# A nanobody against a Methylobacterium DUF4145 protein

The starting design was a 119-residue nanobody set against a largely helical surface of a DUF4145 domain-containing protein from an unclassified Methylobacterium. All structures and binding outcomes here were predicted from models, not measured.

Target sequence: MDTDVAQGYLGKRRDALHATLFREDELGIVIRGHIHVEHELIDFIRMMISPPEILSALDLDYKDKCKLASALGLHKALQAPLKFAGSYRNRFAHNLGVDITQQDADNFHSALLLKGREYFEHSYHMVYPCSTKRNDFWEIKQIEPRNRIVSYFLLLWGGLAVATLEAKTKIEGVKELSPGSIPAGGVVDEGVTQ

Starting nanobody: EVQLQESGGGLVQAGGSLRLSCAASGRTSLITGFGWFRQAPGKEREFVAEISRSGGSTYYADSVKGRFTISRDNAKNTVYLQMNSLKPEDTAVYYCAAWNKYAPFIPYWGQGTQVTVSS

The two are predicted to dock like this:
């Protein structure tokens, strides 16, 4: 029953992240965008493990965190964009004079939309819900590449934040059903606990 | 998490009409819009229509424009596809989709409902 509270909290965090990235130069967009994505990835993993503090003791790098999140049930649609974000951050961290290009934005877009690119092109306003004015430009490639990259970091962030919210709901439901919830000594067969 | 349940599919003669329904349940406050897609045998799933949460904006594929109308009931989290002047080419499994405001690139999908248009 915290859906309206959770929506307000997620909305405030998304707006703050958008404002932060919008003020950055191109290096800042990519580096800070990735920092926020990794932070949400960490939050997802911590929600799924017990005790959550063990994550920092494992000293995992970003790539290992992505693998662990996948093993913990993170939606497979997030795998490619998480990989792109890490590789993209590394390119900016290790190379002088790198600019954000339309090809970068196309690659990030493709990673987010593995096999459903036309769905997002037809639903353009759904891809840019908070940062894009409704306008006459329906072709995504007419948007400046840095603005596309900001939007794609926001989408990846949102996917992780929603995944954490949905995982929390499932865990809380299982706990509510587990204590004293298995009738007549039986293990819940097909239900919540499986 | 959001569950979508389509209904209203069936067999209809060419020139006829059919109305599909899609009921959304669960954490629906995060839904920002709904859509209909279809998949004919041997073809990729294709966009049919979409509607914003408020119902104020609608979009249609060219192949259905003027014949199909998407609408929703604001109180029920239910979206409709009114299909008129049906053609054999409209034969497909029709899927409802819903987009989460923060992760629209991972839509929720229904299980689909068969629409068959006979000559």
């Amino acid at each position: 029953m915290d859906t309206d509270v959770a929506q307000g909290y997620l909305g405030k965090r998304r707006d703050a992240l958008h404002a932060t990235l919008f003020r950055e130069d191109e290096l800042g967009i990519v580096i800070r965008g990735h920092i926020h994505v990794e932070h949400e990835l960490i939050d997802f993993i911590r929600m799924m493990i017990s005790p959550p503090e063990i994550l920092s003791a494992l000293d995992l790098d970003y790539k290992d965190k992505c693998k662990l999140a996948s093993a913990l049930g993170l939606h497979k649609a997030l795998q490619a964009p998480l990989k792109f974000a890490g590789s993209y951050r590394n390119r900016f961290a290790h190379n002088l004079g790198v600019d954000i290009t339309q090809q970068d934005a196309d690659n990030f877009h493709s990673a987010l939309l593995l096999k459903g690119r036309e769905y997002f092109e037809h639903s353009y306003h759904m891809v840019y819900p908070c940062s894009t004015k409704r306008n006459d430009f329906w072709e995504i490639k007419q948007i400046e590449p840095r603005n596309r990259i900001v939007s794609y970091f926001l989408l990846l962030w949102g996917g992780l934040a929603v995944a954490t919210l949905e995982a929390k709901t499932k865990i809380e439901g299982v706990k509510e059903l587990s204590p004293g919830s298995i009738p007549a000594g039986g293990v819940v067969d097909e239900g919540v606990t499986q | 998490e959001v569950q979508l349940q389509e209904s209203g599919g069936g067999l209809v003669q060419a020139g006829g009409s059919l109305r599909l329904s899609c009921a959304a349940s669960g954490r629906t406050s995060l839904i920002t819009g709904f859509g209909w897609f279809r998949q004919a045998p041997g073809k990729e799933r294709e966009f049919v229509a979409e509607i914003s949460r408020s119902g104020g904006s609608t979009y249609y594929a060219d192949s259905v424009k003027g014949r199909f109308t998407i609408s929703r009931d604001n109180a029920k989290n239910t979206v409709y596809l009114q299909m008129n002047s049906l053609k054999p080419e409209d034969t497909a499994v029709y899927y409802c989709a819903a987009w989460n405001k923060y992760a629209p690139f991972i839509p929720y999908w229904g299980q689909g409902t068969q629409v068959t248009v006979s000559s």

Numbering is sequential along each chain and follows no antibody scheme. In the binder's CDR3, Phe105 nestled among target Leu78, Leu112, Leu155 and Gly159, while Tyr102 lay against Leu10, Gly11 and Arg14. CDR1 reached target Thr3, Gln7 and Thr169, and the framework covered target Tyr119 and His122. Each mutant was compared with its parent sequence, the best design up to that point.

## S29N, Y59L and I106S

If S29N, Y59L and I106S were made, binding would probably be severely compromised. Binder Ser29 had touched target Thr3, Tyr59 had grazed Arg134, and Ile106 had rested against His75, Ala77 and Leu78. Serine would cover less of that last, mostly nonpolar patch, but the mutant could not be placed reliably.

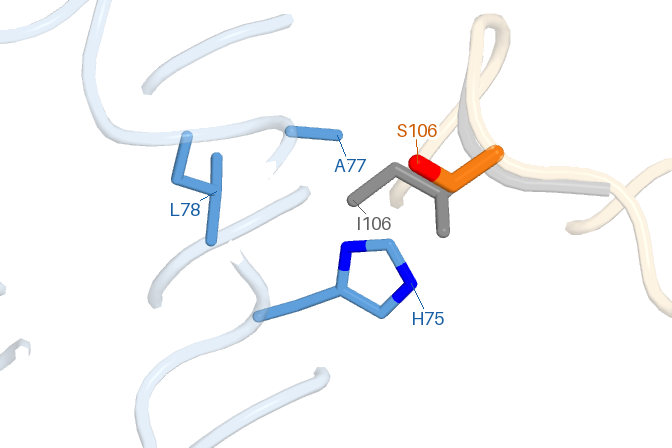
I106S overlaid on the parent pose near His75, Ala77 and Leu78, with the old side chain gray, the new one orange and target residues blue. These views use one predicted model apiece and draw its polar contacts as dashes; the discussion ignores those that don't recur across predictions.

## F105R and I106L

With F105R and I106L, predicted binding fell sharply. No dependable complex emerged. Arginine at binder position 105 would put a charge among the target leucines that had surrounded phenylalanine, a plausible penalty, though inseparable from the altered branching at 106.

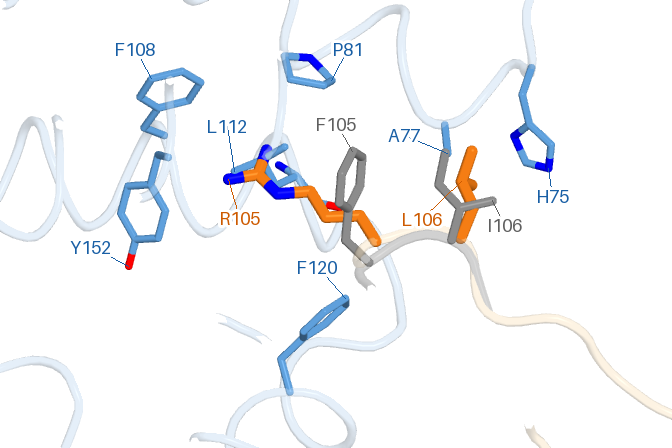
F105R and I106L overlaid on the parent pose near target His75, Ala77, Leu112 and Phe120.

## S29Q, Y102S and I106K

The S29Q, Y102S and I106K mutant had far lower predicted affinity than its parent. Its placement was uncertain. Serine would lack the ring and reach that let binder Tyr102 hydrogen-bond to the backbone of target Gln7 and Gly11, and Lys106 would bring charge toward Leu78.

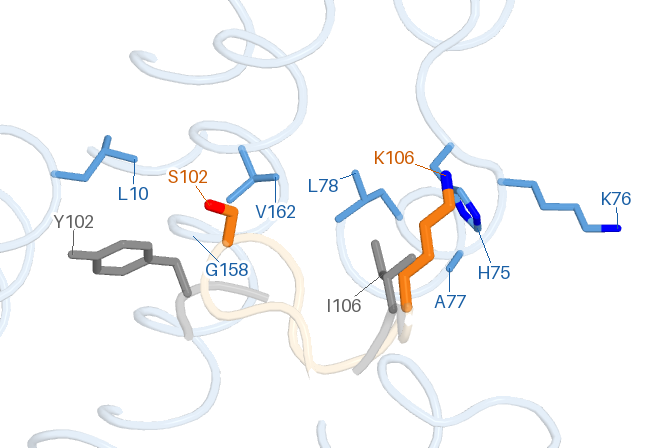
Y102S and I106K overlaid on the parent pose near target Leu10, His75 and Leu78.

## K101F and Y102W

Making K101F and Y102W would probably impair binding. Binder Lys101 had only brushed target Gln7, whereas Phe101 met Met126. Trp102 still lay against target Leu10, Gly11 and Arg14 but lost tyrosine's backbone hydrogen bonds. The pose shifted, and binder Arg27 left target Leu165.

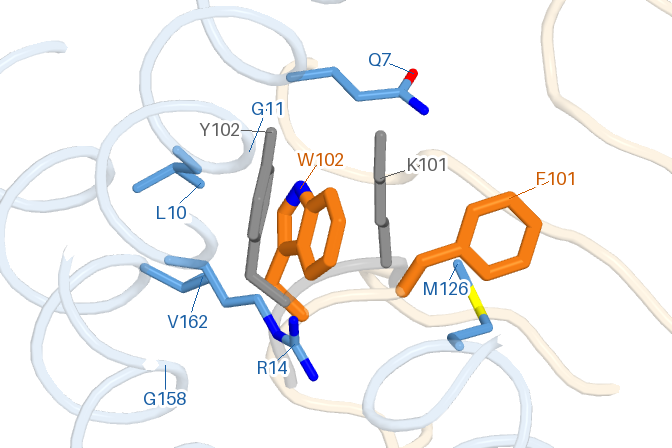
K101F and Y102W beside target Gln7, Leu10, Arg14 and Met126.

## S29F, T32S and A103L

Predicted binding dropped steeply with S29F, T32S and A103L. The model settled on no trustworthy pose. In the CDR1 loop, Thr32 had contacted target Met126; in CDR3, Ala103 had skimmed target Gly158, Gly159 and Val162, where leucine may have been too bulky.

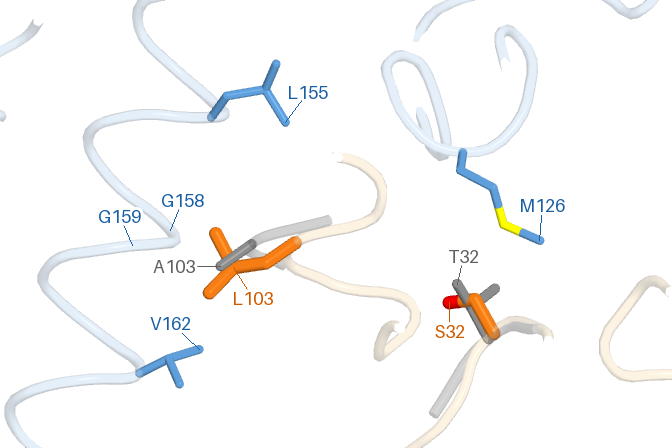
A103L and T32S overlaid on the parent pose near target Met126, Gly158, Gly159 and Val162.

## Y59V and Y102W

For the Y59V and Y102W mutant, modelled affinity was lower. In CDR2, Val59 gave up a marginal contact with target Arg134. In a shifted pose, Trp102 additionally reached target Gly158 and Val162 but again lacked the backbone hydrogen bonds. Both tryptophan mutants fared worse, suggesting that a larger ring offered no advantage.

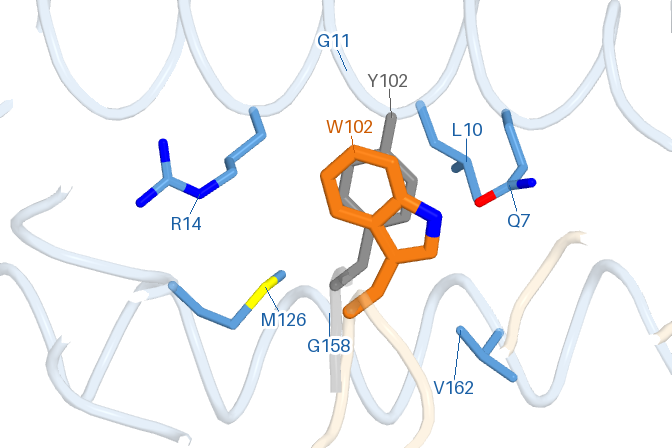
Y102W among target Leu10, Gly11, Arg14, Gly158 and Val162.

## R27S and Y108L

Were R27S and Y108L introduced, binding would probably suffer greatly. No convincing arrangement was found. The replacements removed the groups with which binder Arg27 had hydrogen-bonded to target Thr169, and Tyr108 to Glu166, so their separate costs were unknown.

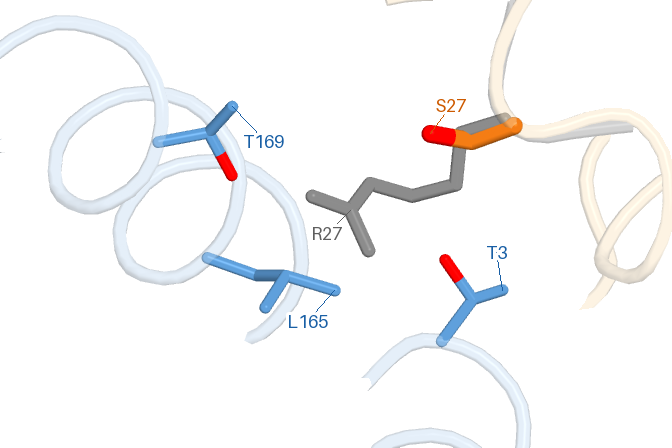
R27S overlaid on the parent pose near target Thr3, Leu165 and Thr169.

## R27T and S29L

With R27T and S29L, predicted binding went up. Binder Thr27 abandoned arginine's contacts with target Leu165 and Thr169. Leu29, however, spread across target Met1, Asp2 and Thr3, its backbone hydrogen-bonding to Thr3. The pose shifted, bringing binder Leu30 against target Leu165 and Glu166, and Thr32 against Gln7, while Tyr102 lost its backbone hydrogen bonds. Broader CDR1 packing may have outweighed the losses. This mutant became the parent sequence.

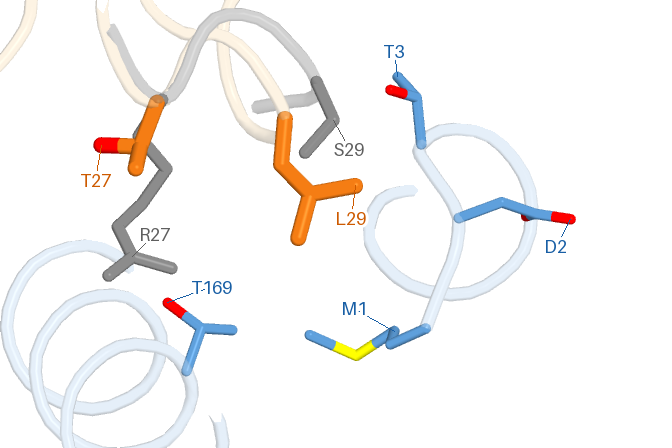
S29L and R27T near target Met1, Asp2, Thr3 and Thr169, with the old binder overlaid on the new pose.

## L29H, N100H and I106F

The mutant carrying L29H, N100H and I106F showed much lower computed affinity. Its pose was unresolved. Histidine would make binder position 29 more polar and might disrupt the hydrogen bond from Asn100 to target Gln7, while Phe106 might crowd target His75 and Ala77.

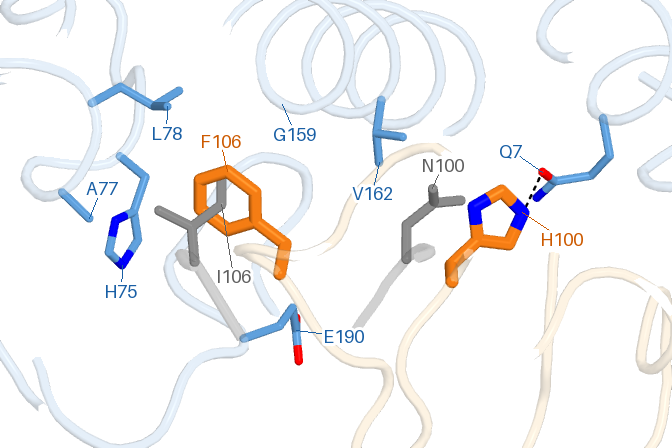
I106F and N100H near target Gln7, His75, Ala77 and Val162.

## T32D, Y59H and A103S

Introducing T32D, Y59H and A103S would probably weaken binding greatly. Binder Asp32 left target Gln7, His59 lost tyrosine's contact with Lys133, and Ser103 only grazed Val162, which alanine had contacted firmly. As the pose moved, binder Glu50 and Trp99 lost their interactions with target His122. Tyr102 recovered its backbone hydrogen bonds, evidently without compensating.

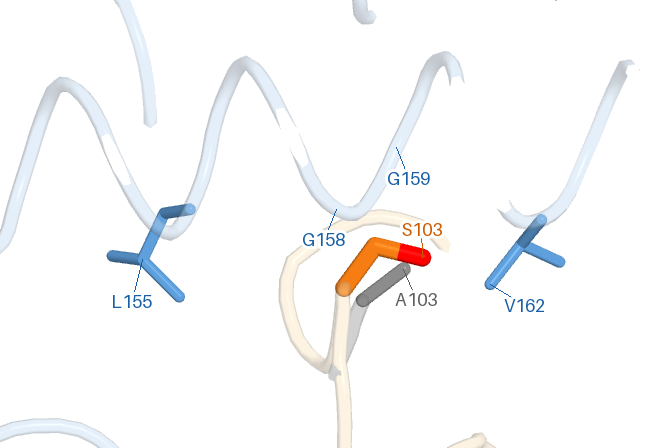
A103S beside target Leu155, Gly158, Gly159 and Val162.

## L30F and P104K

Predicted binding stayed about the same with L30F and P104K. Binder Phe30 retained target Leu165 and Glu166 and added Ala6 and Thr169. Lys104 exchanged proline's contacts with target Met126 and Leu155 for His122, which binder Trp99 no longer touched. Gains and losses may have cancelled, and neither replacement was kept.

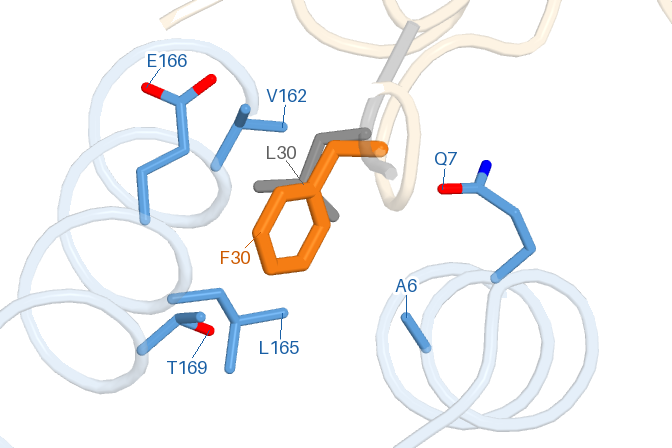
L30F among target Ala6, Leu165, Glu166 and Thr169.

## G33Y, G56S and Y59S

The G33Y, G56S and Y59S mutant had higher predicted affinity. In CDR1, where glycine had made no lasting contact, Tyr33 met target Met126, a favorable pairing of an aromatic ring and a sulfur-bearing side chain. In CDR2, Ser56 remained clear of the target and Ser59 relinquished Lys133. Tyr33 offered the likeliest explanation but was not tested alone. All three replacements entered the parent sequence.

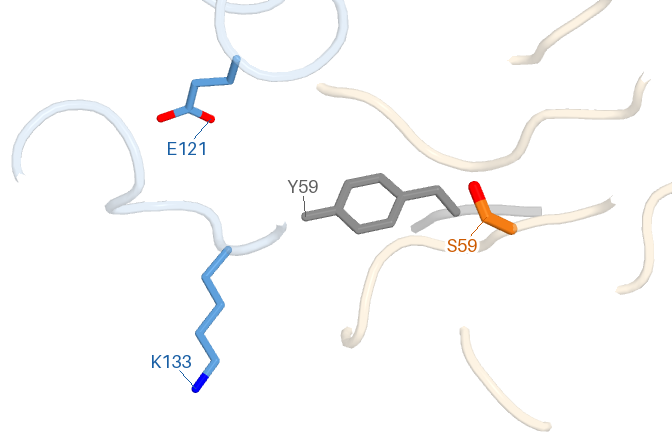
Y59S near target Glu121 and Lys133.

## W99R, Y102F and F105Y

If W99R, Y102F and F105Y were made, binding would probably diminish. Binder Arg99 kept target Met126, added Tyr119 and hydrogen-bonded to Ser123, while Phe102 extended to Gly158 and Val162. Tyr105 hydrogen-bonded to the backbone of target Leu155 but lost Leu113 and Gly159. The pose shifted, separating binder Asn100 from target Gln7 and Ala103 from Val162. The new polar bonds apparently did not repay these losses.

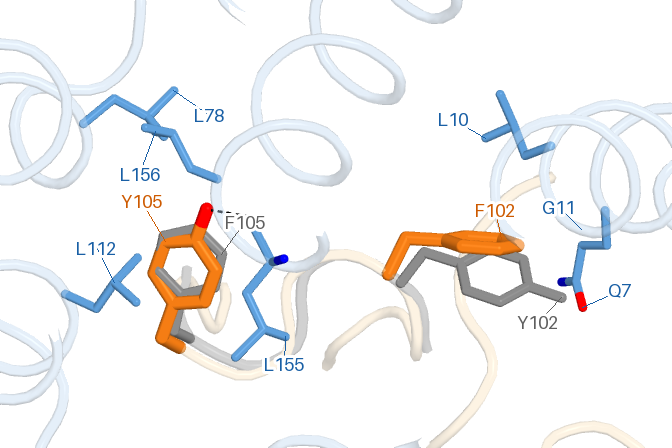
Y102F and F105Y near target Leu10, Leu78, Leu112 and Leu155.

## L29Y, E50L and Y108N

With L29Y, E50L and Y108N, modelled binding declined sharply. The nanobody adopted a different pose. Binder Tyr29 lost the target's N-terminus, and the shorter Asn108 no longer bonded to Glu166. Leu50, lacking the carboxylate that could hydrogen-bond to target His122, lay against Ile140 and Gln142 instead.

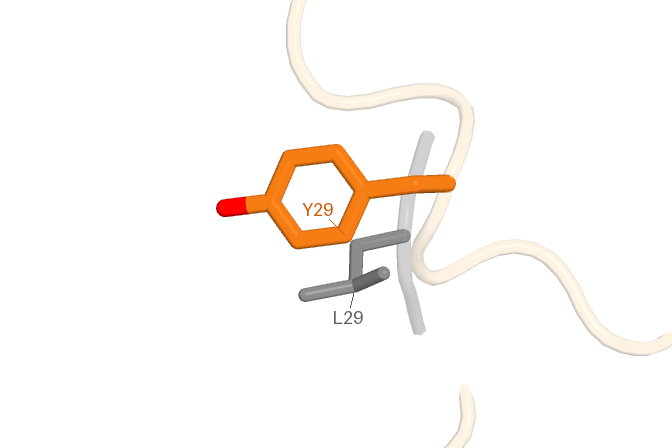
L29Y, with the old binder overlaid on the new pose and no target residue close enough to draw.

## T32S, A103L and I106L

Computed affinity was far lower for the T32S, A103L and I106L mutant. Binder Ser32 turned a packing contact with target Gln7 into a hydrogen bond, Leu103 added Gly159, and Leu106 added Ala77, while Phe105 lost Gly159. Crowding by Leu103 was possible, but these contacts did not explain so large a decline.

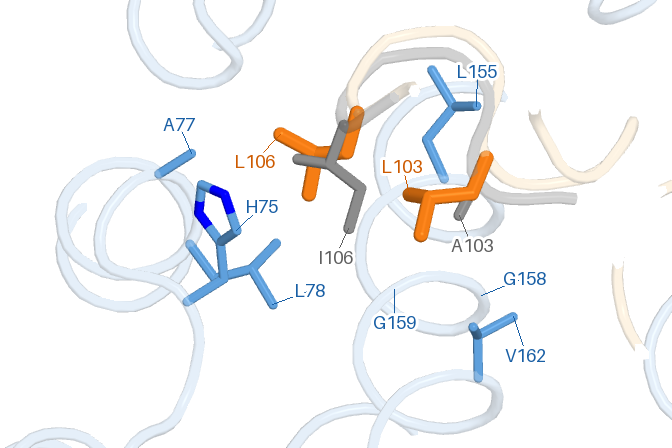
I106L and A103L near target His75, Leu78, Gly159 and Val162.

## What the target favors

The best design carried R27T, S29L, G33Y, G56S and Y59S. It had a confidently modelled interface and was predicted to bind far better than the starting nanobody.

Final nanobody: EVQLQESGGGLVQAGGSLRLSCAASGTTLLITYFGWFRQAPGKEREFVAEISRSGSSTSYADSVKGRFTISRDNAKNTVYLQMNSLKPEDTAVYYCAAWNKYAPFIPYWGQGTQVTVSS

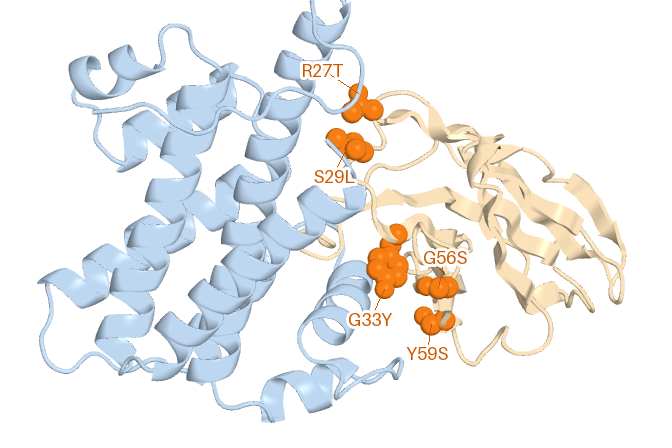
The final complex, with the target pale blue, the binder pale orange and the replaced side chains as orange spheres.

Because replacements always came in groups, preferences at single positions remain inferences. The predictions favor a nonpolar CDR3 core, with binder Phe105 among the target's leucines, Ile106 against His75 and Leu78, a small Ala103 beside Val162, and Tyr102 along the N-terminal helix. In CDR1 they favor Leu29 at the target's N-terminus, a hydrophobic residue at 30 against Leu165, Thr32 beside Gln7 and an aromatic ring at 33 against Met126.

They also favor keeping the hydrogen bonds from binder Glu50 to target His122, Asn100 to Gln7 and Tyr108 to Glu166, along with the framework's cover of Tyr119. The contacts of binder Arg27 and Tyr59 appeared dispensable. The predictions discourage charged or polar groups at 105 and 106, tryptophan at 102, leucine or serine at 103, and extra contacts gained by displacing the existing ones.